Nanobody variants against a DUF3870 domain-containing protein

The target is a DUF3870 domain-containing protein from Eubacteriales.

Target sequence: MGYLEKNDYVLVSGFAQTPKGTPLNEMYKHIGVQLLVDRKSNRIIKSDFSVISSLTKEVLQDLVQGYCIDEPFGNLENKIKKHMSIPSLGAVLQAIKSAIDRYKDTFKVL

Starting nanobody, numbered sequentially along the chain: QVQLVESGGGLVQPGRSLRLSCAASGYTVSSYANAWYRQAPGKQRELVASINALGSTYYADSVKGRFTISRDNGKNTVYLQMNSLKPEDTAVYYCNVFRGNYWGQGTQVTVSS

A model of the two together, with the target as the first chain:
């Protein structure tokens, strides 16, 4: 709980439907993304992903860490695409975008 | 299906007031950021005011202190109260949600002697 007591951090979630007709969709209908965002800097501090592989999760966490939400989403999208090729990548990107949009709708005035 | 319907525009003299309304359907106004934009002839559409889900507001410098954005959650409606109107405020005013994904049809505001 140290994050919330000492900092202006907020948690936002985003979800996207996994590709239908795949083994992943049979196990999980949606991919979830949790972003802990610093309201002072608009940067992602920590993240979590509802992906099966801990390696996939760790790589995603590393790629999104420090991303400034004020930047065009395409910058983050391109960075992730440069370092990953997985079947669910589209759903992951959509879920990240959804979480970012929730943050903006709730906490930003611009 | 998201719908936004603006009303309340018109022709007024400088120094007068108008209140614009944006009746929303297909979403809950209190759960998202809502905004008013305006577009004068030959100019780019510009952000005038916004209100986020927490109720925090933003105003462009040109309208700060004269315009007030608000919402009535019971009527699912967003308002723009425009006081001390100037000829420079003449524009088509649009309400907007989902950061540009949905726009109303616009309502004309004309401030002229």
């Amino acid at each position: 709980m140290g994050y919330l007591e000492k900092n202006d951090y907020v948690l936002v979630s985003g979800f996207a439907q996994t590709p239908k007709g795949t083994p992943l969709n049979e196990m999980y209908k949606h991919i979830g993304v949790q972003l802990l965002v610093d309201r002072k800097s608009n940067r992602i501090i920590k993240s979590d992903f509802s992906v099966i592989s801990s390696l996939t999760k760790e790589v995603l966490q590393d790629l999104v860490q420090g991303y400034c939400i004020d930047e065009p989403f395409g910058n983050l999208e391109n960075k992730i695409k440069k370092h990953m090729s997985i079947p669910s990548l589209g759903a992951v990107l959509q879920a990240i975008k959804s979480a970012i949009d929730r943050y903006k709708d709730t906490f930003k005035v611009l | 299906q998201v719908q936004l319907v603006e009303s309340g525009g018109g022709l007024v003299q400088p120094g007068r007031s108008l209140r614009l309304s944006c009746a929303a359907s297909g979403y809950t106004v209190s759960s998202y950021a809502n905004a008013w934009y305006r577009q004068a002839p030959g100019k780019q559409r510009e952000l005038v005011a916004s209100i986020n889900a927490l109720g925090s507001t933003y105003y462009a410098d040109s309208v700060k202190g004269r315009f007030t954005i608000s919402r009535d959650n019971g009527k699912n409606t967003v308002y723009l109260q425009m006081n001390s109107l100037k000829p420079e405020d003449t524009a088509v005013y649009y309400c907007n949600v989902f950061r540009g994904n949905y726009w109303g049809q616009g309502t004309q505001v004309t401030v002229s002697s």

Nothing here was measured in a lab; every structure and effect is a computer prediction.

1. Q: The binder's Asn52, in CDR2, rests against the target's Thr106 and hydrogen-bonds to its backbone. Is Asn52→Ser predicted to strengthen or weaken binding? A: Predicted to weaken it, so the starting nanobody remains the working design. The variant has no reliable pose. Serine is also polar, but may be too short to reach that backbone.

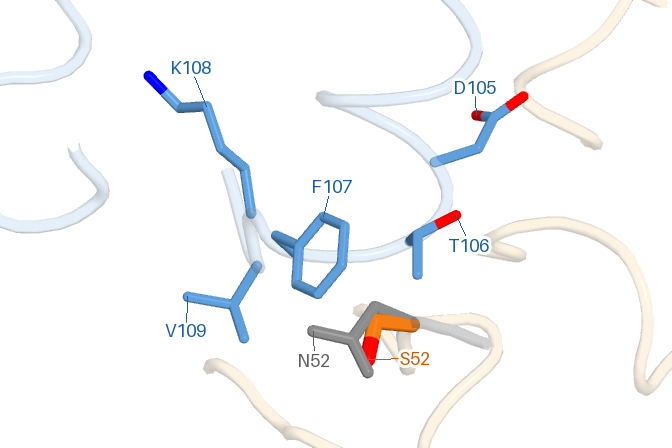
Asn52→Ser overlaid on the earlier pose near target residues Asp105 to Val109, with the old side chain gray, the new one orange and the target's residues blue. Each close-up shows one of several predicted models, with close polar atoms joined by dashes; a bond that most other predictions lack is treated as absent in the text.

2. Q: If the same contact with the target's Thr106 were left to a longer amide, Asn52→Gln, would binding suffer? A: Yes, it is predicted to suffer, and Asn52 stays. Again the binder cannot be placed with confidence. Since shorter and longer side chains both do worse, the site probably needs asparagine's particular reach.

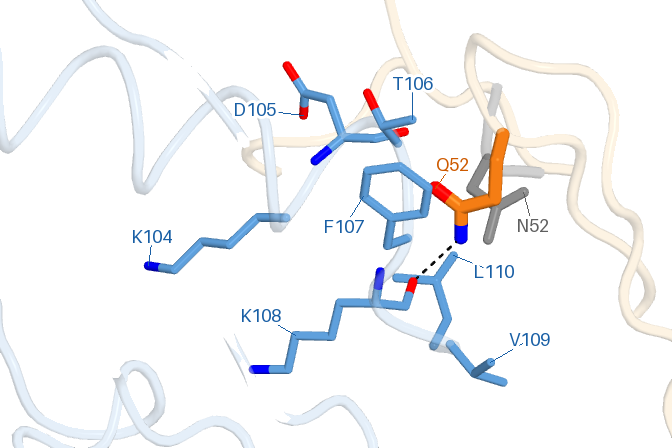
Asn52→Gln with target residues Lys104 to Leu110.

3. Q: Arg99 in CDR3 forms a salt bridge with the target's Asp105, lies against Lys104 and hydrogen-bonds to the backbone of Lys104 and Leu110. Would Arg99→Pro hurt the binder's grip? A: Yes, modelled binding weakens, with no dependable pose, and Arg99 is kept. Proline offers neither charge nor hydrogen-bond donors, and may also constrain the loop.

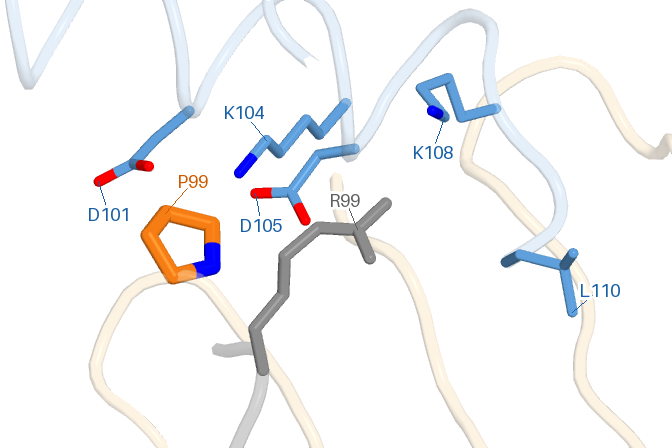
Arg99→Pro overlaid on the earlier pose near the target's Asp101, Lys104, Asp105 and Leu110.

4. Q: Tyr32 and Ala33 in CDR1 both press against the target's Asp105. Is Tyr32→Arg with Ala33→Gly predicted to strengthen or weaken binding? A: Predicted to strengthen it, and both mutations enter the working design. Arg32 keeps the packing and adds a salt bridge to Asp105, while Gly33 only grazes it. The binder's Asn52 and Phe98 now meet the target's Val109, though Arg99 comes near the target's like-charged Lys97. Pairing opposite charges is a plausible benefit, but this variant cannot separate the two mutations.

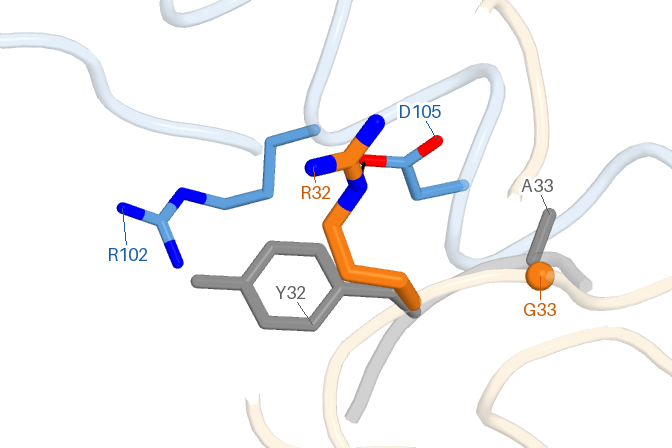
Tyr32→Arg and Ala33→Gly with the target's Arg102 and Asp105.

5. Q: Ser56 in CDR2 just brushes the target's Val109. If Ser56→Tyr were made, would binding suffer? A: Yes, binding is expected to suffer, and Ser56 stays. No convincing pose emerges. The ring might be hard to accommodate, but serine's faint contact does not explain the loss.

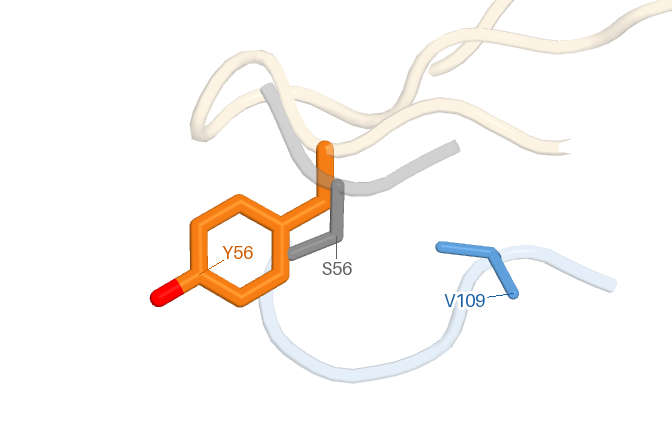
Ser56→Tyr with the target's Val109.

6. Q: In the working design, CDR1's Ser31 makes only glancing contact with the target's Asp105. Would Ser31→Ala hurt the binder's grip? A: No, the predicted grip improves, and Ala31 is carried forward. Alanine is just as peripheral, but the backbone of Gly33 now hydrogen-bonds to the target's Asp105, and Arg99 to the backbone of the target's Asp101. Asn52 loses its packing against Val109. The benefit seems indirect, perhaps from how the loop settles.

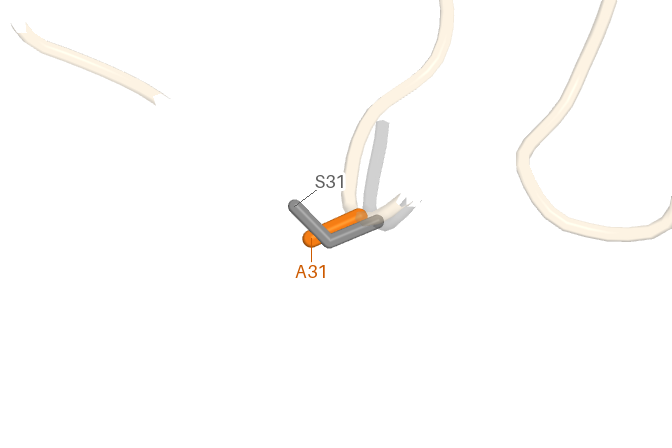
Ser31→Ala, with no target residue close enough to be drawn.

7. Q: Phe98 in CDR3 leans on the target's Val109. Is Phe98→Trp predicted to strengthen or weaken binding? A: Predicted to strengthen it greatly, so Trp98 joins the working design. It packs against the target's Lys104 and Lys108 as well as Val109, probably because the larger ring can cover the nonpolar stems of the lysines. Framework residue Leu47 meets the target's Leu110, and Asn52 gains a hydrogen bond to the backbone of the target's Phe107. Arg99 is no longer close to the target's Lys97. Meanwhile, Arg32's packing and Gly33's hydrogen bond with Asp105 are lost.

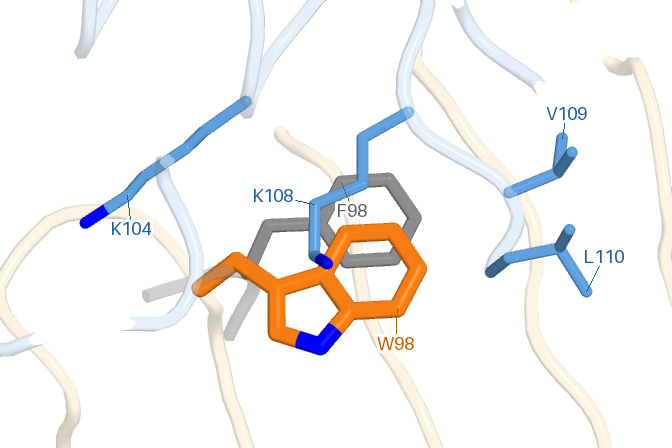
Phe98→Trp with the target's Lys104, Lys108, Val109 and Leu110, the earlier binder overlaid on the variant's pose.

8. Q: Ala31 skims the target's Asp105, and Leu54 in CDR2 sits against the target's Thr106 and Phe107. If Ala31→Arg and Leu54→Trp were made, would binding suffer? A: Yes, predicted binding suffers badly, and neither is kept. Arg31 still hardly reaches Asp105, and Trp54 retains Thr106 but loses Phe107. The pose moves, and Asn52 loses its hydrogen bonds to the backbone of the target's Phe107 and Lys108. The bulky ring may displace CDR2, although either mutation could be responsible.

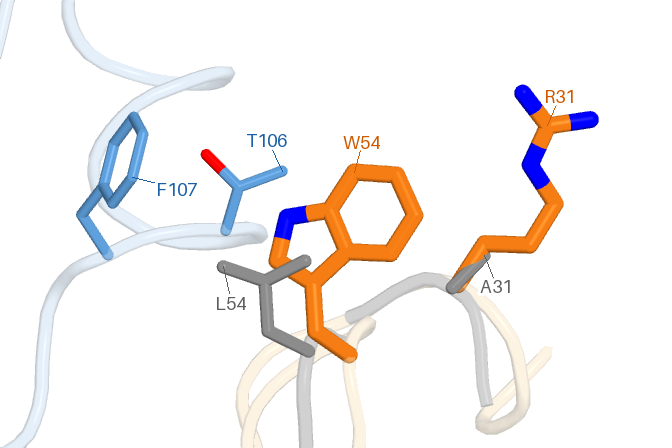
Leu54→Trp and Ala31→Arg with the target's Thr106 and Phe107.

9. Q: Ser50 in CDR2 hydrogen-bonds to the backbone of the target's Val109. Would Ser50→Lys hurt the binder's grip? A: Yes, computed binding weakens sharply, without a trustworthy pose, and Ser50 stays. Lysine can donate hydrogen bonds, but its long, charged side chain is probably a poor substitute for a short hydroxyl so close to the target's backbone.

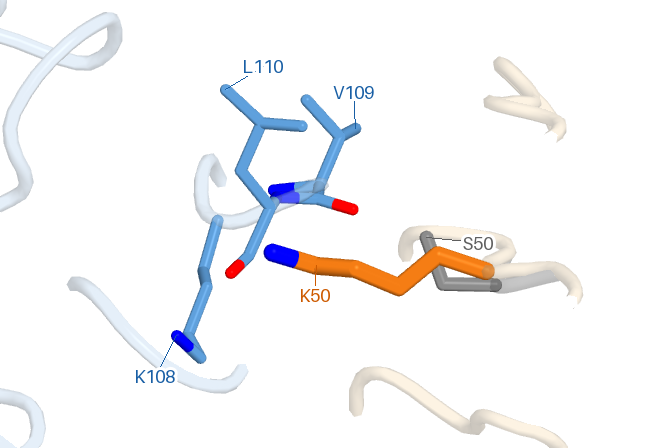
Ser50→Lys overlaid on the earlier pose near the target's Lys108, Val109 and Leu110.

10. Q: Ala31 lightly touches the target's Asp105, and Gly33 grazes the target's Lys104 and Asp105. Is Ala31→Lys with Gly33→Met predicted to strengthen or weaken binding? A: Predicted to weaken it greatly, so both are dropped. Lys31 remains marginal, while Met33 packs against the target's Val109 and makes a backbone hydrogen bond to Asp105. Arg32 regains packing with Asp105, and Asn52 with Val109. However, Leu47 loses the target's Leu110, Trp98 loses Lys104, and Asn52 loses its bond to the Phe107 backbone. Methionine may crowd its neighbours out of better contacts, but its effect is not isolated.

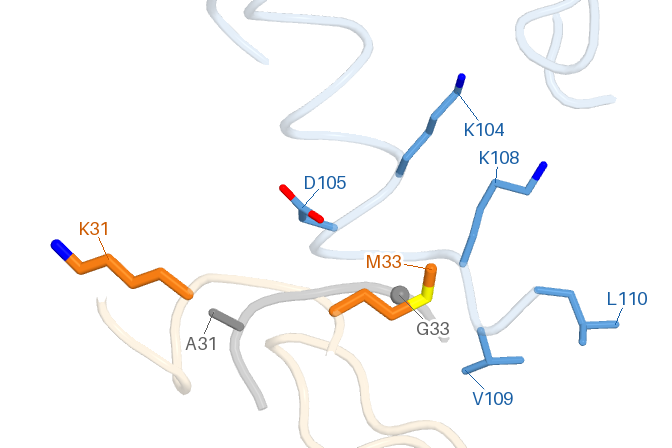
Gly33→Met and Ala31→Lys with the target's Lys104, Asp105, Lys108, Val109 and Leu110.

11. Q: Arg32 forms a salt bridge with the target's Asp105, while Gly33 brushes that residue and Lys104. If Arg32→Glu and Gly33→Thr were made, would binding suffer? A: Yes, the predicted loss is large, and the working design is unchanged. The binder finds no reliable position. Glutamate would face a like charge and threonine adds branched bulk, so either could contribute.

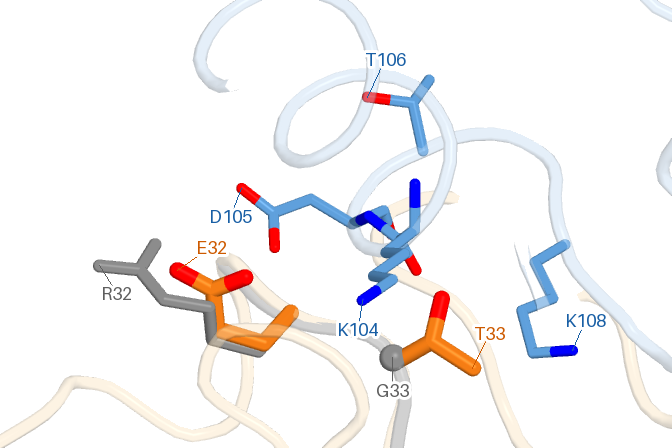
Gly33→Thr and Arg32→Glu overlaid on the earlier pose near the target's Lys104, Asp105, Thr106 and Lys108.

12. Q: Would Arg32→Tyr, which puts the original residue in place of the arginine paired with the target's Asp105, hurt the binder's grip? A: Yes, binding is predicted to weaken, and Arg32 is retained. Tyrosine packs against Asp105 but cannot form a salt bridge. This single mutation suggests that charge is worth more here than packing alone.

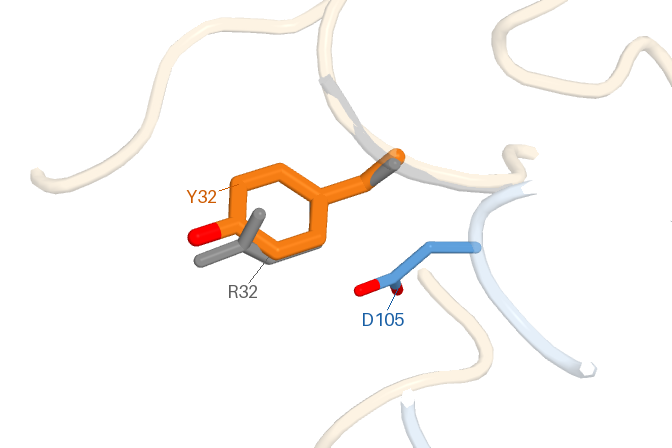
Arg32→Tyr with the target's Asp105.

13. Q: Ser50 bonds to the backbone of the target's Val109, and Ala53 in CDR2 shares a backbone-to-backbone hydrogen bond with the target's Asp105. Is Ser50→Tyr with Ala53→Leu predicted to strengthen or weaken binding? A: Predicted to weaken it severely, and neither is adopted. There is no credible pose. Both add bulk where the chains approach closely, which may keep them apart, though the effect cannot be assigned to either one.

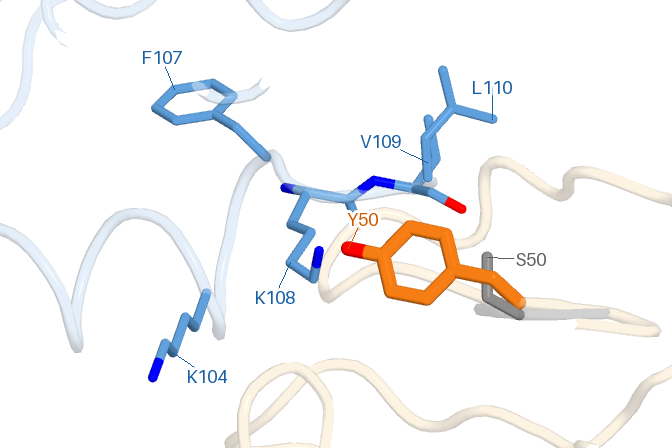
Ser50→Tyr overlaid on the earlier pose near the target's Lys104 and Phe107 to Leu110.

14. Q: If Ser50→Gly removed the side chain that bonds to the target's Val109 backbone, would binding suffer? A: Yes, modelled binding falls steeply and the pose is uncertain, so Ser50 stays. Glycine adds no bulk, so crowding cannot explain every loss at this position. The well-placed hydroxyl itself seems to matter.

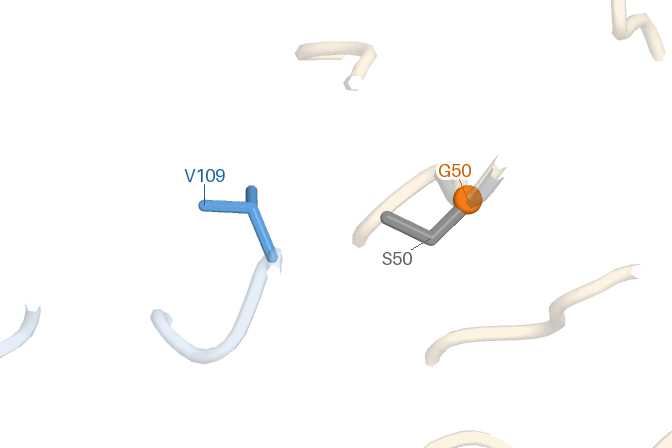
Ser50→Gly overlaid on the earlier pose near the target's Val109.

15. Q: Would Arg32→Gly, at the salt bridge with the target's Asp105, hurt the binder's grip? A: Yes, a weaker grip is predicted, and Arg32 is kept. Glycine scarcely contacts Asp105. As with tyrosine, the binder still docks, and the missing charge pair is the likely cost.

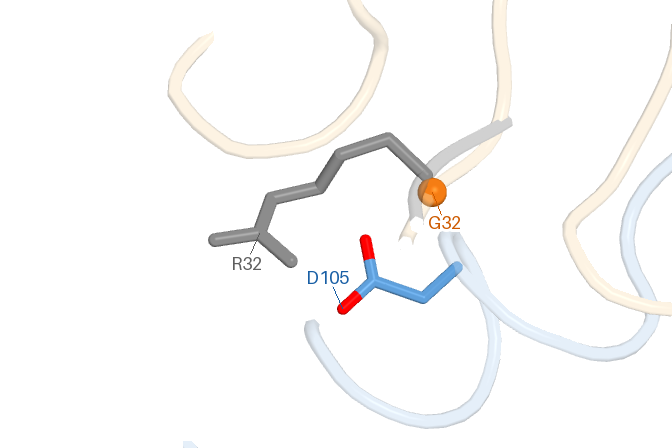
Arg32→Gly with the target's Asp105.

16. Q: Is Arg32→Glu alone, reversing the charge that faces the target's Asp105, predicted to strengthen or weaken binding? A: Predicted to weaken it greatly, with no dependable pose, and Arg32 stays. This mutation is enough for a large loss without Gly33→Thr. It also does worse than the neutral replacements, which suggests repulsion on top of the lost salt bridge.

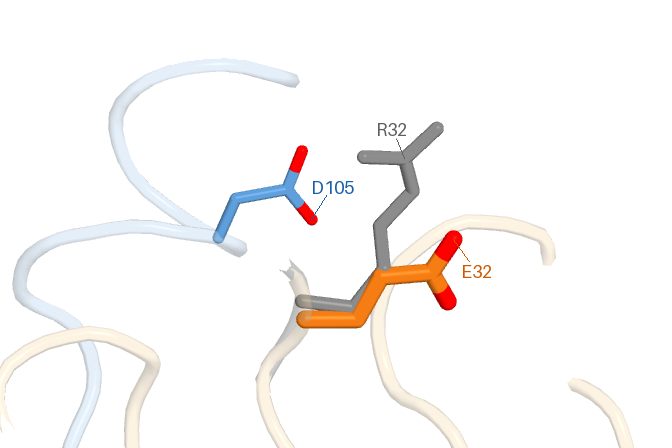
Arg32→Glu with the target's Asp105.

17. Q: Ser56 has only a faint contact with the target's Val109. If Ser56→Gly were made, would binding suffer? A: Yes, predicted binding suffers heavily, and Ser56 is retained. Gly56 still grazes Val109. Asn52 gains packing there and Trp98 reaches the target's Leu110, but Leu47 loses Leu110 and Asn52 loses its bonds to the backbone of the target's Phe107 and Lys108. With tyrosine also unfavorable, serine may help shape CDR2 in a way its direct contact does not reveal.

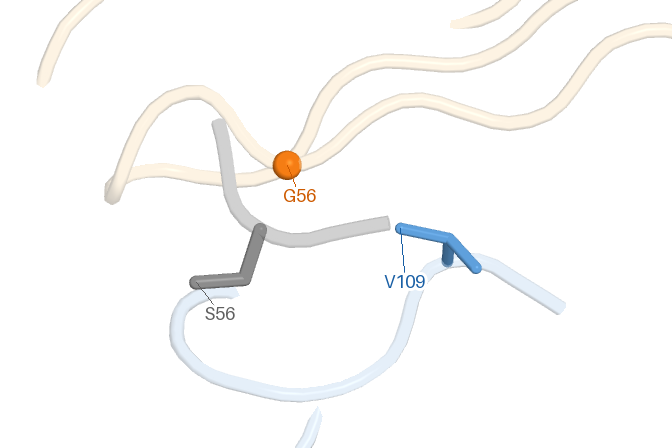
Ser56→Gly with the target's Val109.

18. Q: Asn52 now rests against the target's Thr106 and hydrogen-bonds to the backbone of Thr106, Phe107 and Lys108. Would Asn52→Ser hurt the binder's grip in this setting? A: Yes, the predicted grip is far weaker, with no reliable pose, and Asn52 stays. The loss exceeds that in the starting nanobody, plausibly because the amide now supports a wider network that serine cannot span.

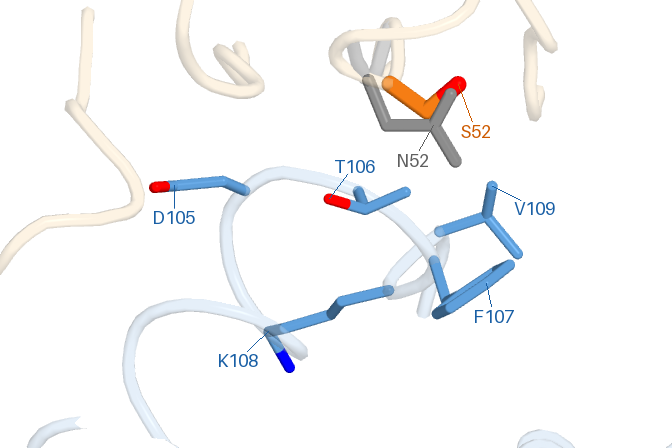
Asn52→Ser overlaid on the earlier pose near target residues Asp105 to Val109.

The best design overall is variant 7, carrying Ser31→Ala, Tyr32→Arg, Ala33→Gly and Phe98→Trp. Its interface is modelled with confidence, and it is predicted to bind far better than the starting nanobody.

Final sequence: QVQLVESGGGLVQPGRSLRLSCAASGYTVSARGNAWYRQAPGKQRELVASINALGSTYYADSVKGRFTISRDNGKNTVYLQMNSLKPEDTAVYYCNVWRGNYWGQGTQVTVSS

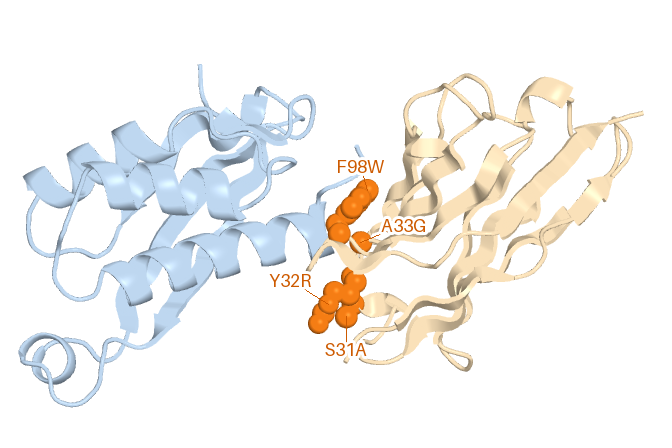
The whole final complex, with the target pale blue, the binder pale orange and the side chains that differ from the start as orange spheres.

The predictions favor a binder that meets the target's last helix with positive charge. Arg32 pairs with the target's Asp105, and Arg99 with Asp101 and Asp105. Along the target's backbone from Asp105 to Val109, they favor precisely placed hydrogen bonds from the binder's Ser50 hydroxyl, Asn52 amide and Ala53 backbone.

Nonpolar packing completes the modelled interface. A broad aromatic, Trp98, covers the target's Lys104, Lys108 and Val109. The binder's Leu54 lies against Thr106 and Phe107, Tyr58 against Val109 and Leu110, and Leu47 against Leu110, although none of these three is tested alone.

The predictions also favor alanine at binder position 31 and serine at 56, despite their slight contacts. Added bulk at 31, 33, 53 or 54 deserves caution, though it appears only in paired mutations. Above all, the predictions argue against a negative charge at 32, proline at 99, and replacing Ser50 or Asn52.